# Substitutions in a minibinder against a *Ligilactobacillus agilis* transcriptional regulator

The target is a transcriptional regulator from *Ligilactobacillus agilis*.

Target sequence: MDAKKTAKNVRDYFNKQYDKDCMLAGTTLKAVRLNGMPATRSYENHNEVAFINAAEAEQRLEWLRQALDLIEDNFKNDDTDYVKLIELAYVQKLRQVDLAQSWGVTRRKLYDLLLSACIILAGAMKQVSGNRINWIA

Starting binder sequence: MSLADELEEVVFKIFSDLIEKAKSEEDRKDLKKEIKRTIRIMAFVASSDEEIESIAEAMVEIMKRYVPKDLNEELEKKKEEFVELFKKR

Predicted starting complex, target first:
Amino acid sequence: MDAKKTAKNVRDYFNKQYDKDCMLAGTTLKAVRLNGMPATRSYENHNEVAFINAAEAEQRLEWLRQALDLIEDNFKNDDTDYVKLIELAYVQKLRQVDLAQSWGVTRRKLYDLLLSACIILAGAMKQVSGNRINWIA
Amino acid sequence: MSLADELEEVVFKIFSDLIEKAKSEEDRKDLKKEIKRTIRIMAFVASSDEEIESIAEAMVEIMKRYVPKDLNEELEKKKEEFVELFKKR
Repeated sequence: MDAKKTAKNVRDYFNKQYDKDCMLAGTTLKAVRLNGMPATRSYENHNEVAFINAAEAEQRLEWLRQALDLIEDNFKNDDTDYVKLIELAYVQKLRQVDLAQSWGVTRRKLYDLLLSACIILAGAMKQVSGNRINWIA
Repeated sequence: MSLADELEEVVFKIFSDLIEKAKSEEDRKDLKKEIKRTIRIMAFVASSDEEIESIAEAMVEIMKRYVPKDLNEELEKKKEEFVELFKKR
């Protein structure tokens, strides 16, 4: 396993896709109430694509939730709260300087803990998604 | 006994002499702690013999940070010993 590339894949999801998934999953697919609209394939294609994208976003977020639960169950006795670390660093996007100070660790130690958290999350995502999401490189 | 417990036991058996050569007592304590953490993490993600080699590589890279650099060749030899031991399972 390439630990740095694995961590990059995890960070890329949170930086490039996570906010989109949250926005799409929050979108309720509206019933089309425009009776008498022309039956056009572009209209059907847009609704169908939006529904598929929302379903995929919901699925990824459900796997993420299951992965975080799995991590919590498997690491509950560890000194490091990896779920909290992931939330603070990648969901709330706290600056690493502030996070290191808050946790009472050096920036080098925080980097090592974040690397570990990413590897753990990648393993958990692979497991809960049945290998459909594999960030392990 | 879990895979993590099994791995921990063998790692400290094979690498004991090299771990004791960490640059300071504080480094030696930190090294042992980091080894245990790494084993637990990698055992969580492991599913095959290929992942055992990855565990061995990760541990040796950690040890290289704490042990004098002239011991790197001995670390690599012990890595292969560890991997061979677990391939027989």

All structures and binding effects described here come from computation, not from experiment.

## 1. E34→S + M42→S

In the binder's second helix, E34 forms a salt bridge with target K109, and M42 rests against target M1. The double mutant underperforms the starting design in silico and is set aside.

It cannot be placed on the target with confidence, so its contacts are unknown. Serine supplies neither glutamate's charge nor methionine's nonpolar bulk, and either loss could matter.

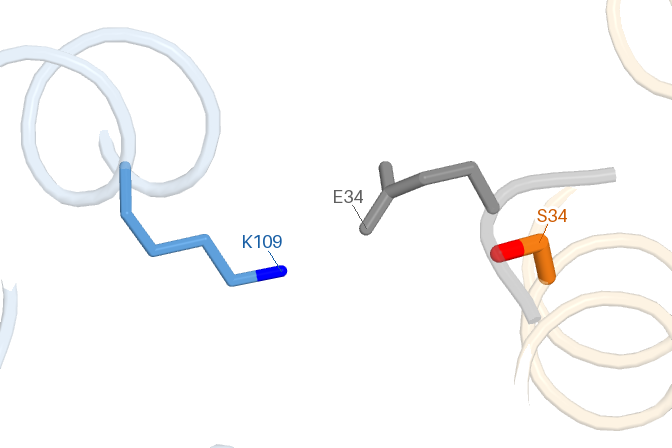
E34→S near target K109, with the old side chain in gray, the new one in orange and the target's residues in blue. The close-ups each come from a single predicted structure, whose polar contacts are dashed; only those that persist from model to model count as bonds in the text.

## 2. D30→E

Binder D30, also in the second helix, has no consistent partner on the target. Lengthening it to glutamate leaves the ranking essentially unchanged, and the starting design remains the running best.

E30 does form a salt bridge with target K109. Because binder E34 already pairs with that lysine, another acid may add little.

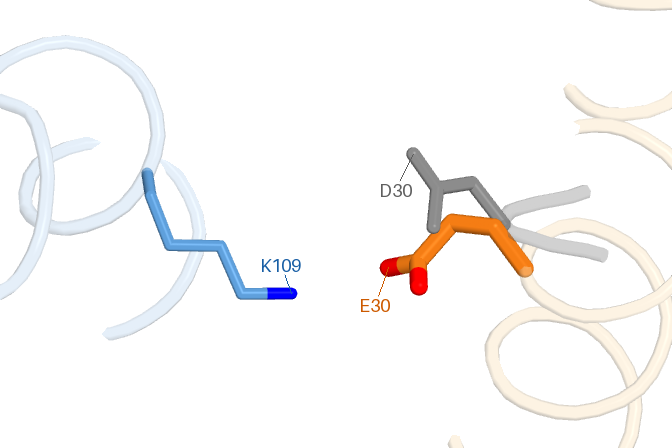
D30→E beside target K109.

## 3. S54→G

From the binder's third helix, S54 hydrogen-bonds to the backbone of target M1. The glycine mutant ranks about level with the running best and is not kept.

G54 makes no lasting contact, and binder R65 is no longer close to the similarly charged target R108. The lost hydrogen bond may be worth little at a chain end, where water can take its place.

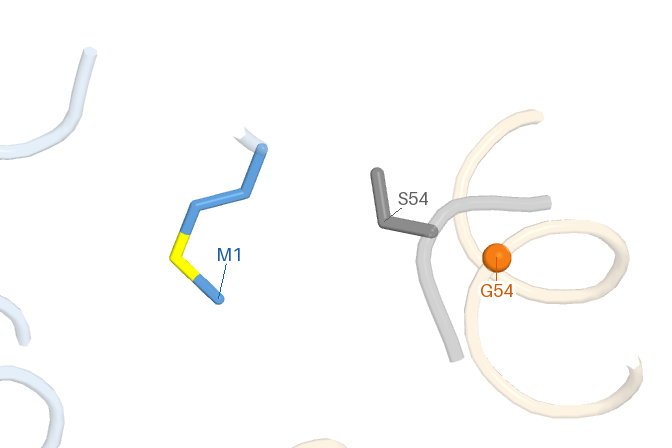
S54→G next to target M1.

## 4. K33→R + R37→Y

In the second helix, binder K33 grazes target D79, while binder R37 lies near the positive charge of target K109. Together the substitutions are predicted to weaken binding greatly, and both are dropped.

No reliable model of the complex emerges. Exchanging flexible, charged arginine for an aromatic ring is the more drastic change, but its effect cannot be separated from that of K33→R.

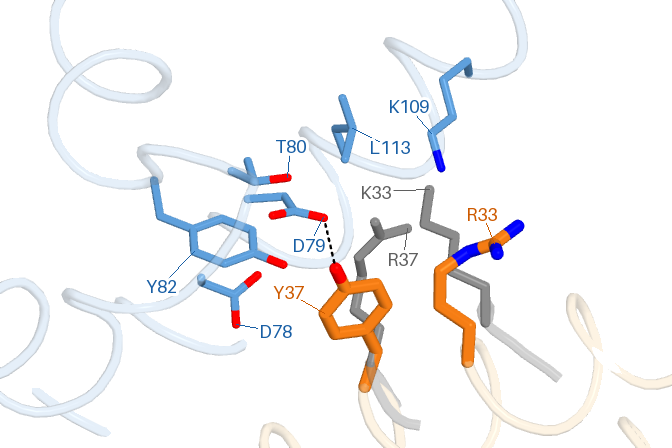
K33→R + R37→Y with target D78, D79, T80, Y82, K109 and L113.

## 5. E34→A + R65→W

Binder E34 pairs with target K109. Binder R65, in the third helix, forms a salt bridge with target D112 while lying close to target R108. This mutant ranks lower, so the starting design stays.

Its position on the target is uncertain. Neither new side chain can form a salt bridge, and tryptophan may be an awkward fit for this charged patch.

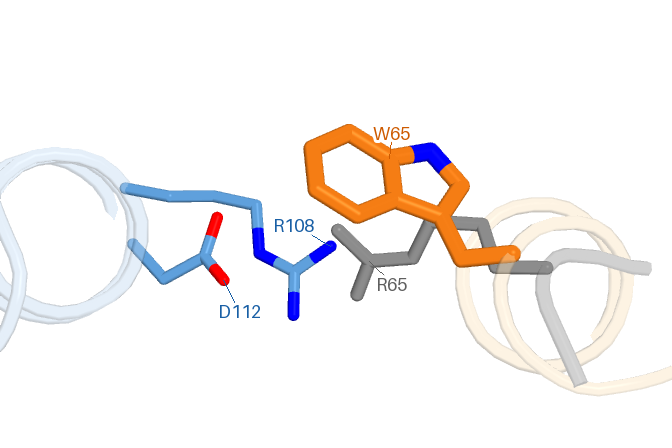
R65→W alongside target R108 and D112.

## 6. I41→T + I52→M

Binder I41, in the second helix, lies against target S116 and I120; binder I52, in the third, makes no regular target contact. The pair outperforms the starting design in silico and becomes the running best.

T41 keeps those neighbors and adds target I119, while M52 stays out of the interface. Binder R37 now leans on target L113 and S116, although binder E34 approaches the like charge of target D112. The smaller threonine may let the helix settle more snugly, but an indirect contribution from M52 is also possible.

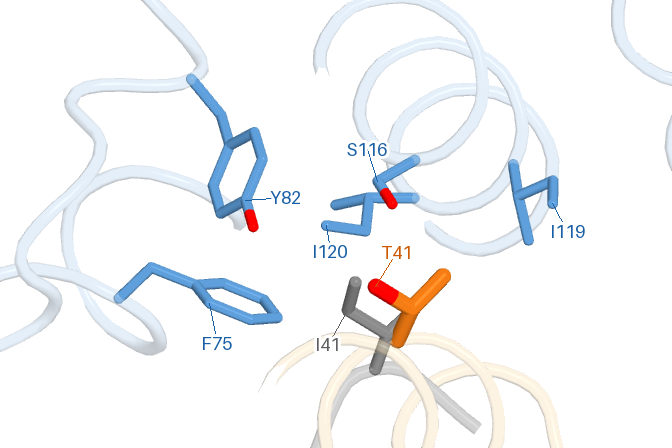
I41→T among target F75, Y82, S116, I119 and I120.

## 7. M59→H

M59, in the binder's third helix, has no persistent contact with the target. Histidine here is predicted to strengthen binding and is carried forward.

H59 hydrogen-bonds to target S116, and the binder shifts position. Binder F44 gains contact with target I71, binder S54 rests against target M1, and binder E51 forms a salt bridge with target K126. Meanwhile binder E34 leaves target K109 and D112, and binder R37 leaves target L113. Histidine's polar ring suits a serine hydroxyl, though the benefit may come as much from the repositioning as from that bond.

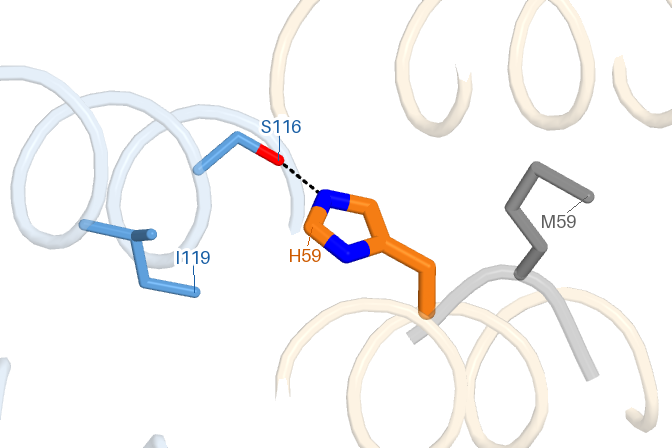
M59→H with target S116 and I119, the old binder overlaid on the new pose.

## 8. I62→L

Binder I62, about a turn further along the third helix, touches target D112. The leucine mutant ranks far lower and is discarded.

L62 still touches D112. Elsewhere, binder R40 loses its salt bridge with target D78, while binder K33 gains one with target D79. Moving the side chain's branch point may disturb how the helices sit, making the R40 bridge a possible casualty, but the local contact does not explain so large a drop.

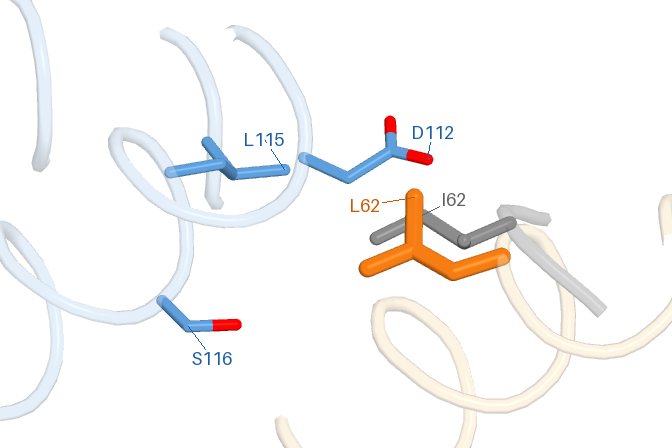
I62→L facing target D112, L115 and S116.

## 9. E34→S + R37→I

In the running best, binder E34 has no stable target partner, whereas binder R37 hydrogen-bonds to target Y82 and lies against target S116. This mutant underperforms by a wide margin in silico, and neither substitution is retained.

S34 remains unengaged. I37 touches Y82, but the hydrogen bond and the S116 contact are gone. The loss of arginine's reach and polar tip is the likelier cause, consistent with mutant 4, although neither mutant changes position 37 alone.

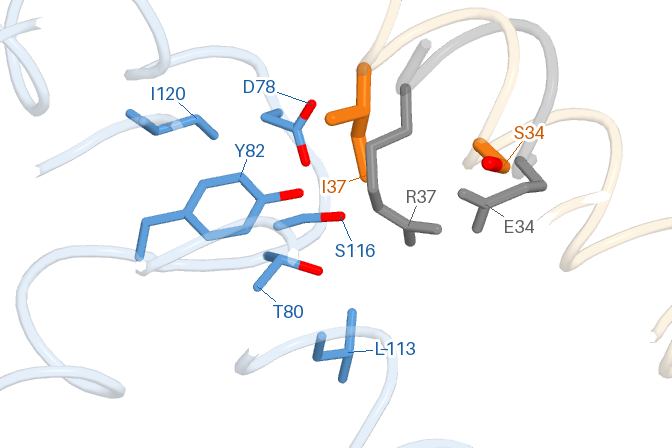
E34→S + R37→I with target D78, T80, Y82, L113, S116 and I120.

## 10. M1→S + D30→E

The binder's own M1 sits in a loop with no regular target contact, and binder D30 by now forms a salt bridge with target K109. The combination ranks higher and takes over as the running best.

S1 finds no partner, and E30 keeps the bridge. Binder R37 gains a hydrogen bond to target T80, and binder I55 meets target I119. The longer acid, which made little difference in mutant 2, may suit the shifted binder better, but M1→S could share the credit.

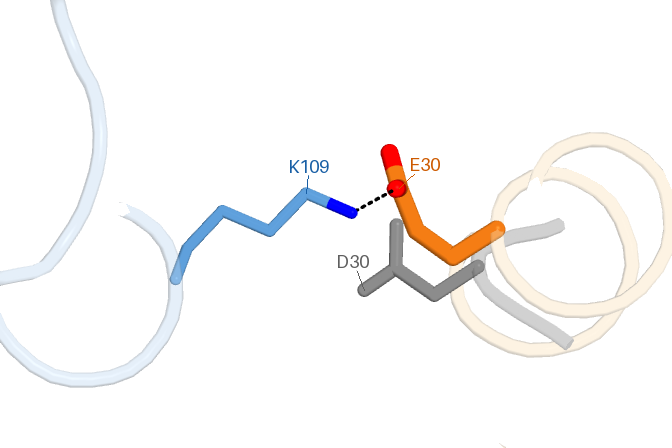
D30→E shown with target K109.

## 11. I62→N

Binder I62 still sits against target D112. With asparagine in its place, predicted binding is about the same, and the running best keeps isoleucine.

N62 preserves the D112 contact. A polar amide is a reasonable neighbor for aspartate, which may offset the nonpolar surface given up.

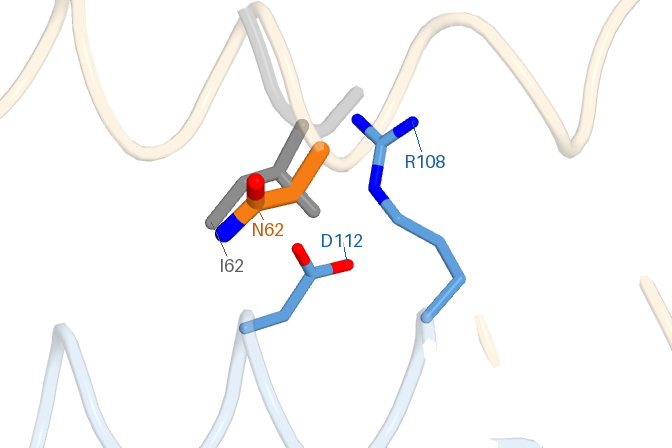
I62→N near target R108 and D112.

## 12. I62→M

The same binder isoleucine, touching target D112, is now exchanged for methionine. The mutant outperforms the running best in silico and replaces it.

M62 contacts target L115 as well as D112. Its long, flexible, unbranched chain probably reaches a hydrophobic surface that isoleucine, leucine and asparagine miss.

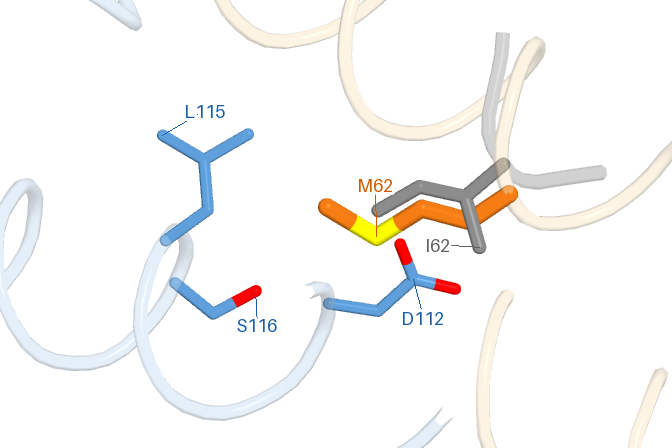
I62→M with target D112, L115 and S116.

## 13. M62→T

Binder M62 spans target D112 and L115. Threonine is predicted to weaken binding sharply, so methionine stays.

T62 touches only D112, which supports the idea that reaching L115 matters. Reach is not the whole explanation, however, since leucine and asparagine both miss L115 yet fare very differently.

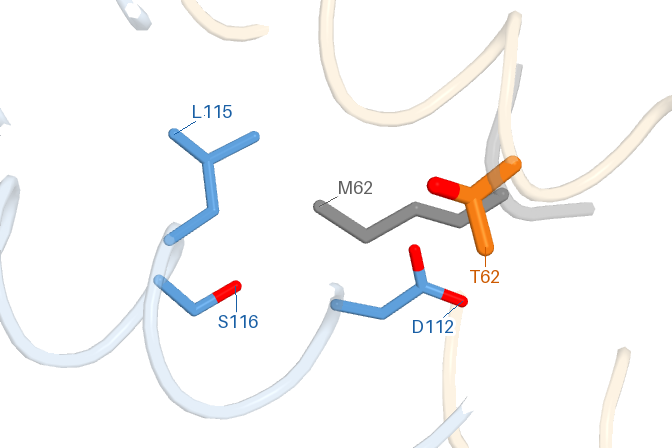
M62→T with target D112, L115 and S116.

## 14. I55→M + M62→N

In the third helix, binder I55 contacts target M1, and binder M62 lies across target D112 and L115. The double mutant ranks far lower than the running best and goes no further.

The modelled complex is too uncertain to reveal contacts. Mutants 11 and 12 suggest that asparagine forfeits methionine's advantage at position 62. Replacing the compact, branched I55 may add to the cost.

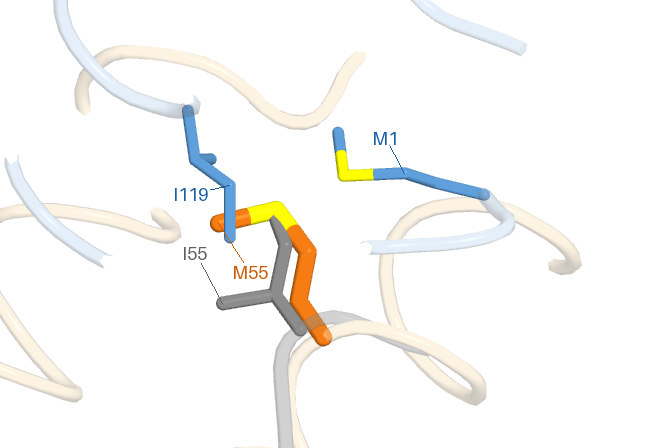
I55→M beside target M1 and I119.

## 15. E34→N + S54→G

Binder E34 is once again paired with target K109, and binder S54 both touches target M1 and hydrogen-bonds to its backbone. These substitutions are predicted to strengthen binding, and both enter the running best.

N34 has no consistent partner, and G54 only brushes target M1 and A3. Binder E30 now lies against target K109, although the positive binder K33 also draws near it. Binder R37 moves away from K109 and onto target L113, giving up its hydrogen bonds to target T80 and Y82.

With E30 serving K109, the acid at position 34 may be dispensable. S54→G alone changes little in mutant 3, but that is a different background, so neither substitution can be credited individually.

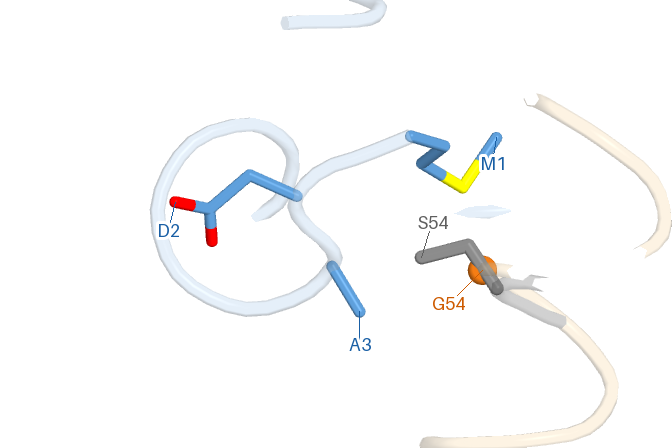
S54→G near target M1, D2 and A3.

## 16. S47→E + E50→M

Binder S47, in the loop between the second and third helices, hydrogen-bonds to target K126. Binder E50, in the third helix, makes a backbone-to-backbone hydrogen bond with target M1. The mutant performs on a par with the running best in silico and is not adopted.

E47 forms a salt bridge with K126, perhaps merely trading one polar interaction for another of similar worth. M50 keeps the backbone bond, which needs no particular side chain.

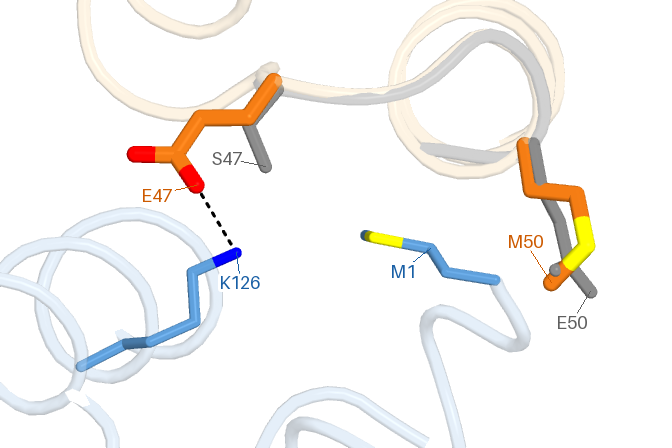
S47→E + E50→M with target M1 and K126.

## The overall best design

Mutant 15 is the overall best and ranks far higher than the starting design. It carries M1→S + D30→E + E34→N + I41→T + I52→M + S54→G + M59→H + I62→M, and its interface is predicted with confidence.

Final binder sequence: SSLADELEEVVFKIFSDLIEKAKSEEDRKELKKNIKRTIRTMAFVASSDEEMEGIAEAHVEMMKRYVPKDLNEELEKKKEEFVELFKKR

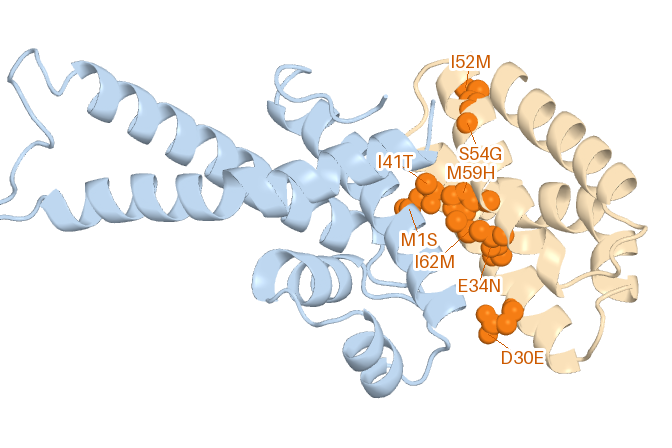
The whole final complex, with the target in pale blue, the binder in pale orange and the side chains that differ from the start as orange spheres.

## What this target wants from a binder

The predictions favor a largely nonpolar center. Binder F44 nestles among target L70, I71, N74, F75, I120 and A124, while binder T41, V45 and I55 gather around target I119. F44 and V45 are never varied, so the case for an aromatic ring and a small hydrophobic neighbor rests on their contacts alone. A compact side chain appears to suit position 41.

The clearest preferences come from single substitutions: histidine at binder position 59, hydrogen-bonding to target S116, and a long, flexible methionine at 62, reaching target L115.

Around this center, the predictions favor complementary charges. Binder E30, R40, E51 and R65 pair with target K109, D78, K126 and D112, respectively. Binder position 37 appears to want arginine, whose long chain lies along target Y82, L113 and S116 and hydrogen-bonds to that serine. With E30 present, neutral N34 and small G54 work well together.

The predictions disfavor leucine or threonine at binder position 62, and the paired changes that remove binder R37, M42, I55 or R65 also do poorly. A new salt bridge is not enough in itself: adding an acid beside a target lysine that already has a partner brings little predicted gain.